Sequence edits in a nanobody designed against a Rhizobium PaaA-like N-terminal domain-containing protein

Target, the PaaA-like N-terminal domain-containing protein: MHYFKPSLKRSHQVFVAGDGSIWIGKDSGKSKKIIQSPPPWVTGLVSKLDGEHTIPRILSELKSERYDLTKCDVQDFVSALAGCGLIEES

Starting nanobody, numbered sequentially rather than by an antibody scheme: QVQLQESGGGLVQAGGSLRLSCVASGRISSNSENVWFRQAPGKERKFVAAIQRGNTKYAESVKGRFTISRDNAKNTVHLQMNSLKPEDTAVYYCHSFSWSTLDSYWGKGTQVTVSS

Predicted structure:
Amino acid sequence: MHYFKPSLKRSHQVFVAGDGSIWIGKDSGKSKKIIQSPPPWVTGLVSKLDGEHTIPRILSELKSERYDLTKCDVQDFVSALAGCGLIEES
Amino acid sequence: QVQLQESGGGLVQAGGSLRLSCVASGRISSNSENVWFRQAPGKERKFVAAIQRGNTKYAESVKGRFTISRDNAKNTVHLQMNSLKPEDTAVYYCHSFSWSTLDSYWGKGTQVTVSS
Repeated sequence: MHYFKPSLKRSHQVFVAGDGSIWIGKDSGKSKKIIQSPPPWVTGLVSKLDGEHTIPRILSELKSERYDLTKCDVQDFVSALAGCGLIEES
Repeated sequence: QVQLQESGGGLVQAGGSLRLSCVASGRISSNSENVWFRQAPGKERKFVAAIQRGNTKYAESVKGRFTISRDNAKNTVHLQMNSLKPEDTAVYYCHSFSWSTLDSYWGKGTQVTVSS
């Protein structure tokens, strides 16, 4: 599964807790997915799932922030979120 | 379900060395990232080092002093800590993060205390 410009569903909000956990859920207050205390570059990755960044650009920007990720890491992450119903269909 | 257990913590004088180990009790996916975090009393947990498929990453405060490595045959991750300083005093946590499932697994932590 390949995404051109992956985007989180706009019906969902992202909240980053003090321990670095990432909550992605609808405005009704129900959590759809909790990513518990992920490595620090995951927050930056999530912030780029806005429908405006290609996967190569996401990689390039994270590498410029000193995060050495692979294309497969980004694709696997997006696919995991899509499996949870959190990614806009293109 | 993966369970992680740290060992190798203890009390050491400044300038000394310790080697931490983290043993996983389950299968860890090949794209999982193994991470060491540390937490000093009254402070937030902070990133120390990570390894994924042989690629290593380090917090700036530990570069040149700490080395992370993985022994896939023993399902074990190590953190070699050299030139220890009192500010390295913390509970050190082993962590595994799956890029495929977005699941996190944590060890219970091991205390490292560096005396001046």

All structures and binding effects described here are computed, and none has been measured.

Trial 1 combines F97L and L102K in CDR3. In this variant, predicted recognition of the target is much poorer. In the parent sequence, binder Phe97 rests against target Ile35, Pro38 and Pro39, while binder Leu102 lies among target Lys33, Ile35, Phe77, Ala80 and Leu81. The variant has no reliable placement on the target. Losing an aromatic ring and putting a charge into a mostly nonpolar patch could each be costly.

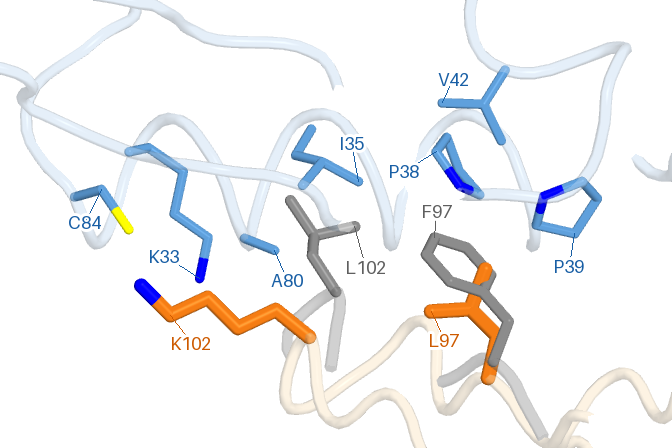
F97L and L102K laid onto the parent pose near target Ile35, Pro38, Pro39 and Ala80, with old side chains gray, new ones orange and target residues blue. Dashes in these pictures mark polar contacts in a single prediction; only those that persist from model to model count as bonds in the text.

Trial 2 makes F97V alone. On this prediction, the edit would make binding much weaker. The contacts of Phe97 with target Ile35, Pro38 and Pro39 give way to an uncertain binding mode. Valine is hydrophobic but short, and probably cannot replace the flat face that a phenyl ring offers to prolines.

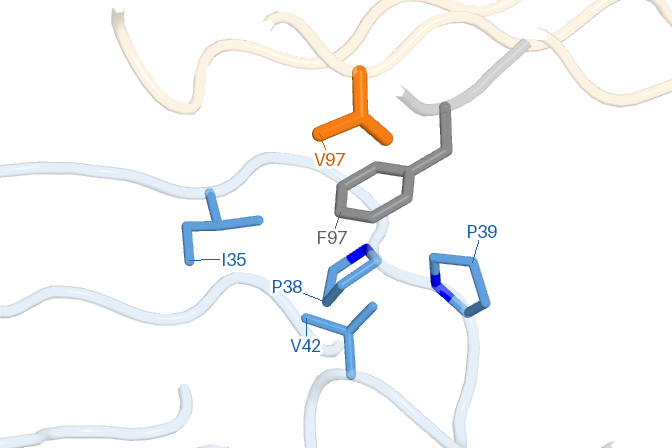
F97V with target Ile35, Pro38, Pro39 and Val42.

Trial 3 introduces F97Y. For this binder, the edit is predicted to hinder binding. Tyrosine keeps the ring that meets target Ile35 and the two prolines, yet the complex is no longer modelled with confidence. The added hydroxyl may be hard to accommodate against this nonpolar surface.

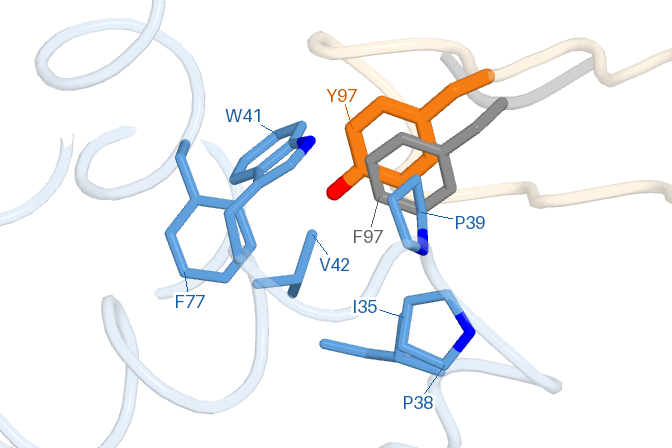
F97Y with target Ile35, Pro38, Pro39, Trp41 and Phe77.

Trial 4 tests F97S, which is expected to render the binder less potent at binding the target. Serine offers little surface to the target isoleucine and prolines that Phe97 covers, and the pose is again unresolved. The contacts do not explain why serine fares less badly than valine.

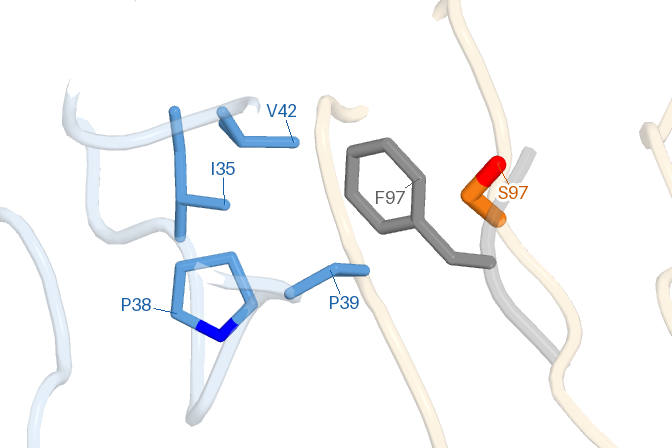
F97S with target Ile35, Pro38, Pro39 and Val42.

Trial 5 pairs E33R in CDR1 with Q52Y in CDR2. In this variant, predicted recognition is better. Binder Glu33 only grazes target Trp41, whereas Arg33 forms a salt bridge with target Asp73 and a hydrogen bond to the backbone of target Asp68. Binder Gln52 has marginal contact with Asp73, whereas Tyr52 lies against target Asp76 and hydrogen-bonds to it. A cation and a hydroxyl donor both suit this acidic surface, although their contributions cannot be separated. The pose also shifts, bringing binder Phe47, Phe97 and Trp106 against target Asp68, Trp41 and Pro39, respectively. Both edits enter the parent sequence.

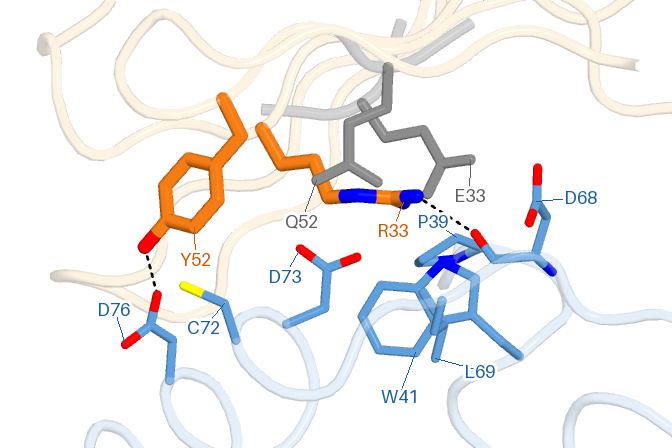
E33R and Q52Y with target Trp41, Asp68, Asp73 and Asp76.

Trial 6 makes S104R in CDR3. On this prediction, the edit would make binding far weaker. In the shifted pose, binder Ser104 hydrogen-bonds to the backbone of target Ser37; with arginine, no dependable pose emerges. A small hydroxyl can approach a loop backbone closely, and a long, charged side chain may not fit the same space.

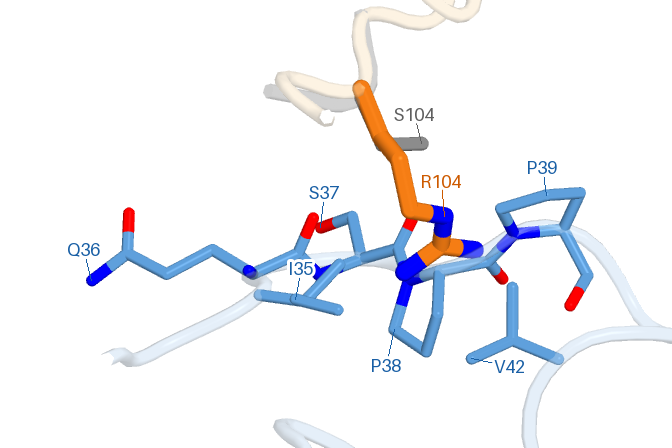
S104R laid onto the parent pose, with target Gln36, Ser37, Pro38 and Pro39.

Trial 7 combines L102D and S104T. For this binder, the pair is predicted to hinder binding severely, and the docking becomes uncertain. Aspartate puts a carboxylate where Leu102 meets target Ile35, Phe77, Ala80 and Leu81, a cost that nearby target Lys33 may not offset. Threonine retains the hydroxyl that binder Ser104 presents to target Ser37 but adds a methyl group. The aspartate seems the likelier cause, though it is not isolated.

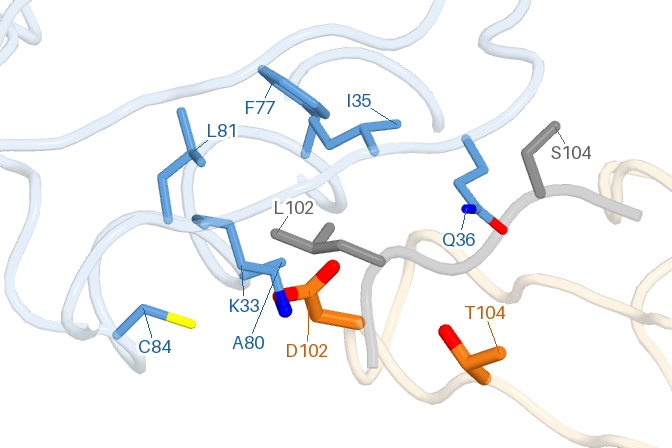
L102D and S104T with target Lys33, Ile35, Gln36, Phe77 and Leu81.

Trial 8 introduces Y52M and F97N, which are expected to render the binder much less potent at binding the target. Methionine cannot reproduce the hydrogen bond from Tyr52 to target Asp76. Asparagine puts a small amide where Phe97 now touches target Pro39, Trp41 and Phe77. The variant cannot be placed reliably, plausibly because two aromatic contacts are removed at once.

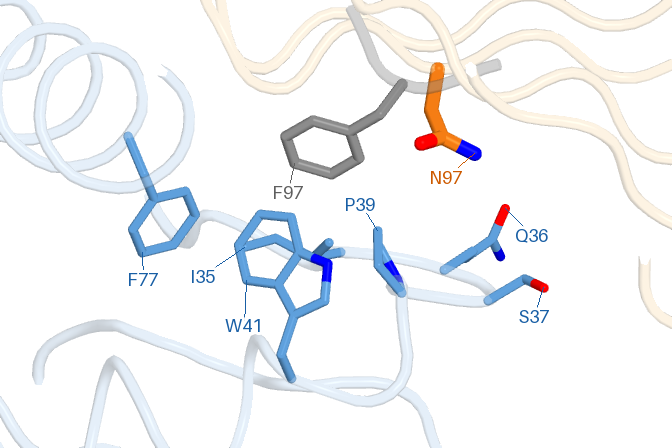
F97N with target Ile35, Pro39, Trp41 and Phe77.

Trial 9 pairs Y52F with L102W. In this variant, predicted recognition is far poorer, and neither new residue has well-defined contacts. Phenylalanine lacks the hydroxyl that Tyr52 offers to target Asp76. Tryptophan is hydrophobic but may be too bulky for the space that Leu102 fills between target Ile35 and the helix bearing Phe77 and Ala80. Either edit could account for the loss.

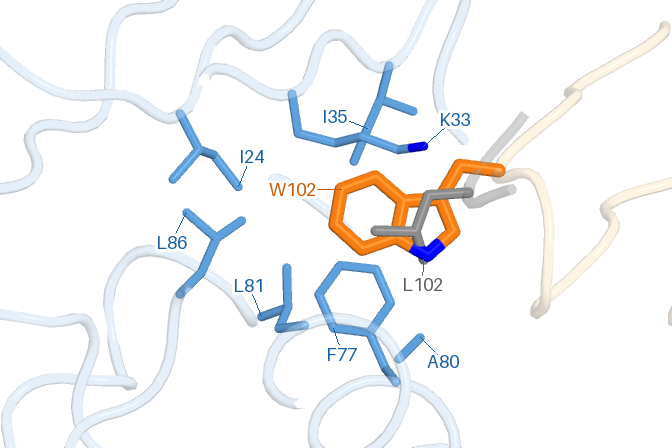
L102W with target Lys33, Ile35, Phe77, Ala80 and Leu81.

Trial 10 makes R33K and T101V. On this prediction, the edits would make binding much weaker, with no trustworthy pose. Lysine keeps the charge of binder Arg33, but its single amino group may not reach both target Asp73 and the Asp68 backbone as a guanidinium does. Binder Thr101, in CDR3, hydrogen-bonds to target Lys33 through its backbone, which valine retains, so any effect there may be on loop shape.

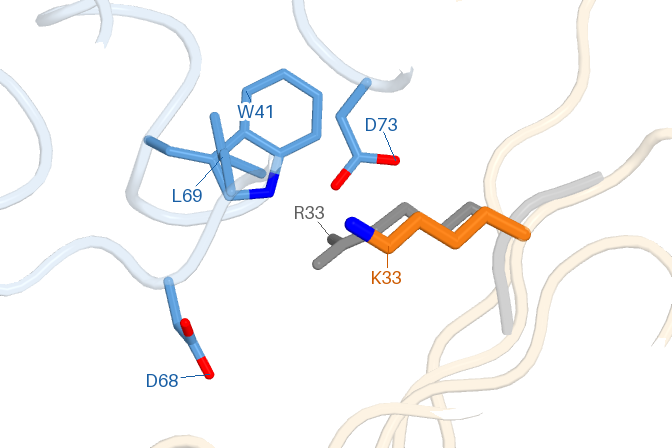
R33K laid onto the parent pose, with target Trp41, Asp68, Leu69 and Asp73.

Trial 11 combines L102Q and D103F. For this binder, the pair is predicted to hinder binding greatly, and the complex is poorly defined. Glutamine brings a polar amide to the patch that Leu102 covers around target Ile35 and Phe77. Binder Asp103 only brushes target Lys33, but phenylalanine removes any attraction between their charges. The result fits a preference for leucine at binder position 102, without proving it.

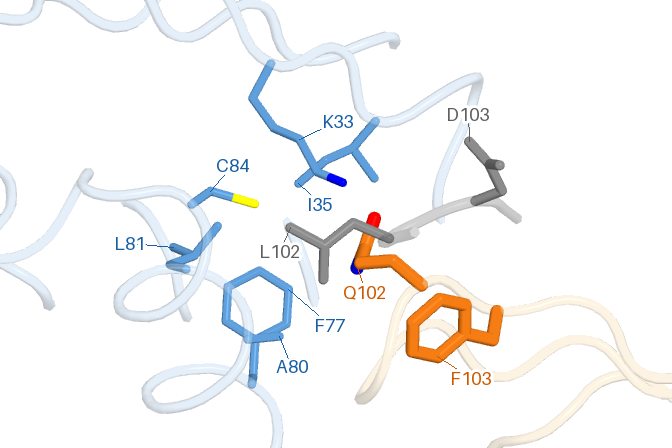
L102Q and D103F with target Lys33, Ile35, Phe77 and Leu81.

Trial 12 tests W99F in CDR3, which is expected to render the binder much more potent at binding the target. Phe99 touches the same target residues as Trp99, namely Trp41, Asp76 and Phe77, and elsewhere a salt bridge between binder Lys57 and target Asp68 is lost. The contacts therefore do not explain the gain. One possibility is that the smaller ring seats more easily beside the two target aromatics. The edit is carried into the parent sequence.

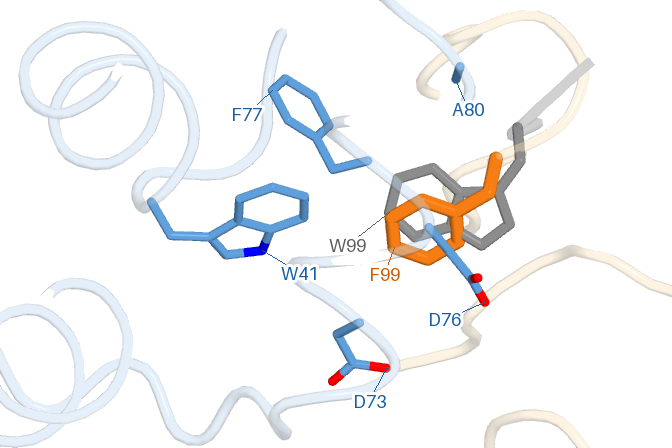
W99F with target Trp41, Asp73, Asp76 and Phe77.

Trial 13 pairs H95D with F97W in CDR3. In this variant, predicted recognition is much poorer. Binder His95 rests on target Pro39, which Asp95 scarcely reaches. Trp97 keeps the contacts of Phe97 with target Pro39, Trp41 and Phe77 and adds Ile35 and Val42. Binder Ser104 gains contact with Pro39, but framework Phe37 leaves target Pro40, and framework Trp106 stops resting against target Ser37 and Pro39. The larger ring or the new charge may push the framework off this loop, so a side chain that touches more need not improve the whole interface.

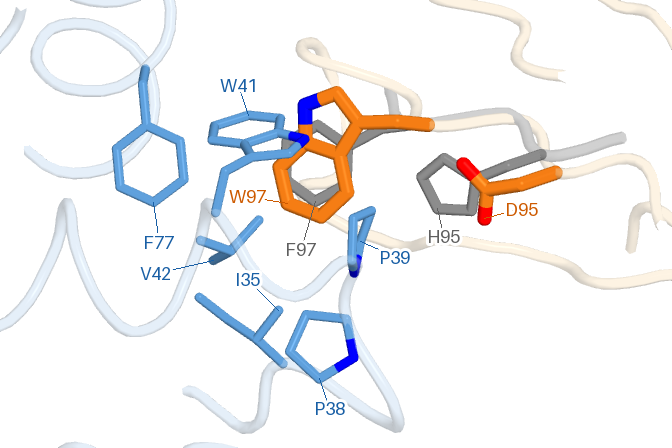
H95D and F97W with target Ile35, Pro39, Trp41, Val42 and Phe77.

Trial 14 makes K57L in CDR2 and S98N in CDR3. On this prediction, the edits would make binding stronger. Binder Lys57, already without its salt bridge, lies against target Asp68; Leu57 keeps that contact and adds target Leu69, a natural nonpolar partner. Neither serine nor asparagine at binder position 98 engages the target consistently, and binder Trp106 loses contact with target Pro39. Leu57 is the more evident source of the gain, but an indirect effect of Asn98 cannot be excluded. Both edits join the parent sequence.

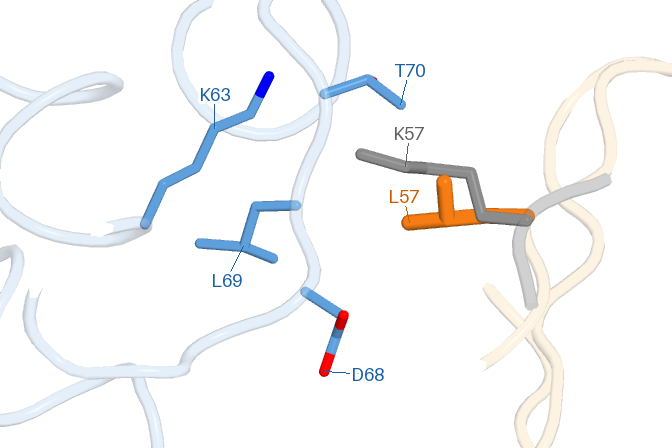
K57L with target Lys63, Asp68, Leu69 and Thr70.

Trial 15 combines F99W and S104Y. For this binder, the pair is predicted to hinder binding severely. Phe99 sits against target Trp41, Asp73, Asp76 and Phe77, and binder Ser104 bonds to the target Ser37 backbone, whereas the variant finds no convincing pose. Restoring tryptophan reverses a favorable edit, and tyrosine, like arginine earlier, may be too large at position 104.

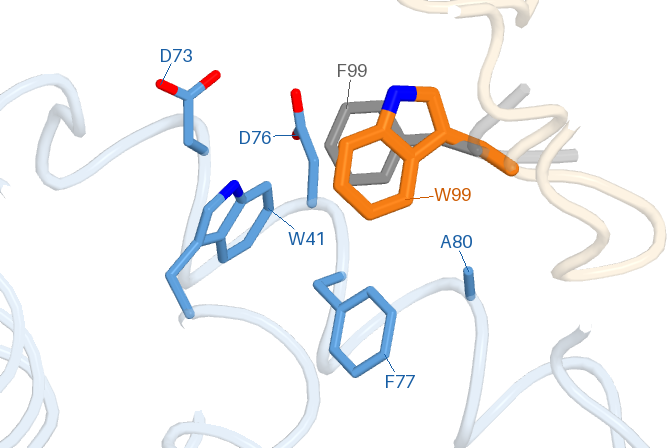
F99W with target Trp41, Asp73, Asp76 and Phe77.

Trial 16 introduces Y52L and R53L in CDR2, which are expected to render the binder far less potent at binding the target. Tyr52 contacts target Cys72 and hydrogen-bonds to Asp76, with which binder Arg53 forms a salt bridge. Leu52 only skims target Asp73, and Leu53 makes no lasting contact. Binder Leu102 gains contact with target Leu81, while binder Leu57 loses target Leu69. Depriving Asp76 of both polar partners probably explains the decline.

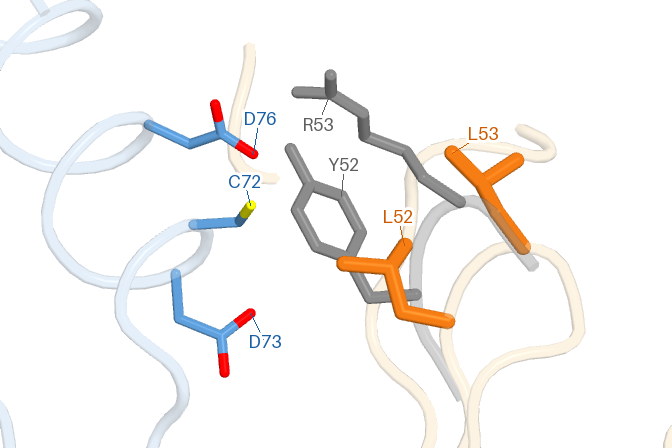
Y52L and R53L with target Cys72, Asp73 and Asp76.

The best design overall is that of trial 14, carrying E33R, Q52Y, K57L, S98N and W99F. It has a confidently modelled interface and is predicted to bind far better than the starting nanobody.

Final sequence: QVQLQESGGGLVQAGGSLRLSCVASGRISSNSRNVWFRQAPGKERKFVAAIYRGNTLYAESVKGRFTISRDNAKNTVHLQMNSLKPEDTAVYYCHSFNFSTLDSYWGKGTQVTVSS

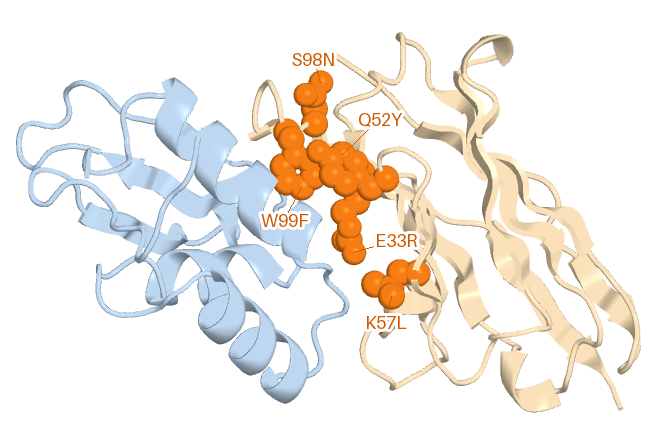
The whole final complex, with the target pale blue, the binder pale orange and side chains that differ from the start as orange spheres.

The predictions favor a binder that covers the target's nonpolar surface with moderately sized hydrophobic side chains. Phenylalanine is preferred at binder positions 97 and 99, against target Trp41 and Phe77, with Phe97 also meeting Pro39; these preferences rest on single edits. Leucine suits position 102, beside target Ile35, Phe77 and Ala80, and position 57, beside target Leu69, although both were varied only in pairs.

On the acidic side, the predictions favor cations and hydrogen-bond donors: binder Arg33 for target Asp73 and the Asp68 backbone, and binder Tyr52 and Arg53 for target Asp76. Along the target loop from Ser37 to Pro40, they favor a small serine at binder position 104 and preserved contacts from binder His95, Phe37 and Trp106. They argue against replacing Phe97, tryptophan at 99, polar or bulky residues at 102, large side chains at 104, and removing the polar groups that face the target's aspartates.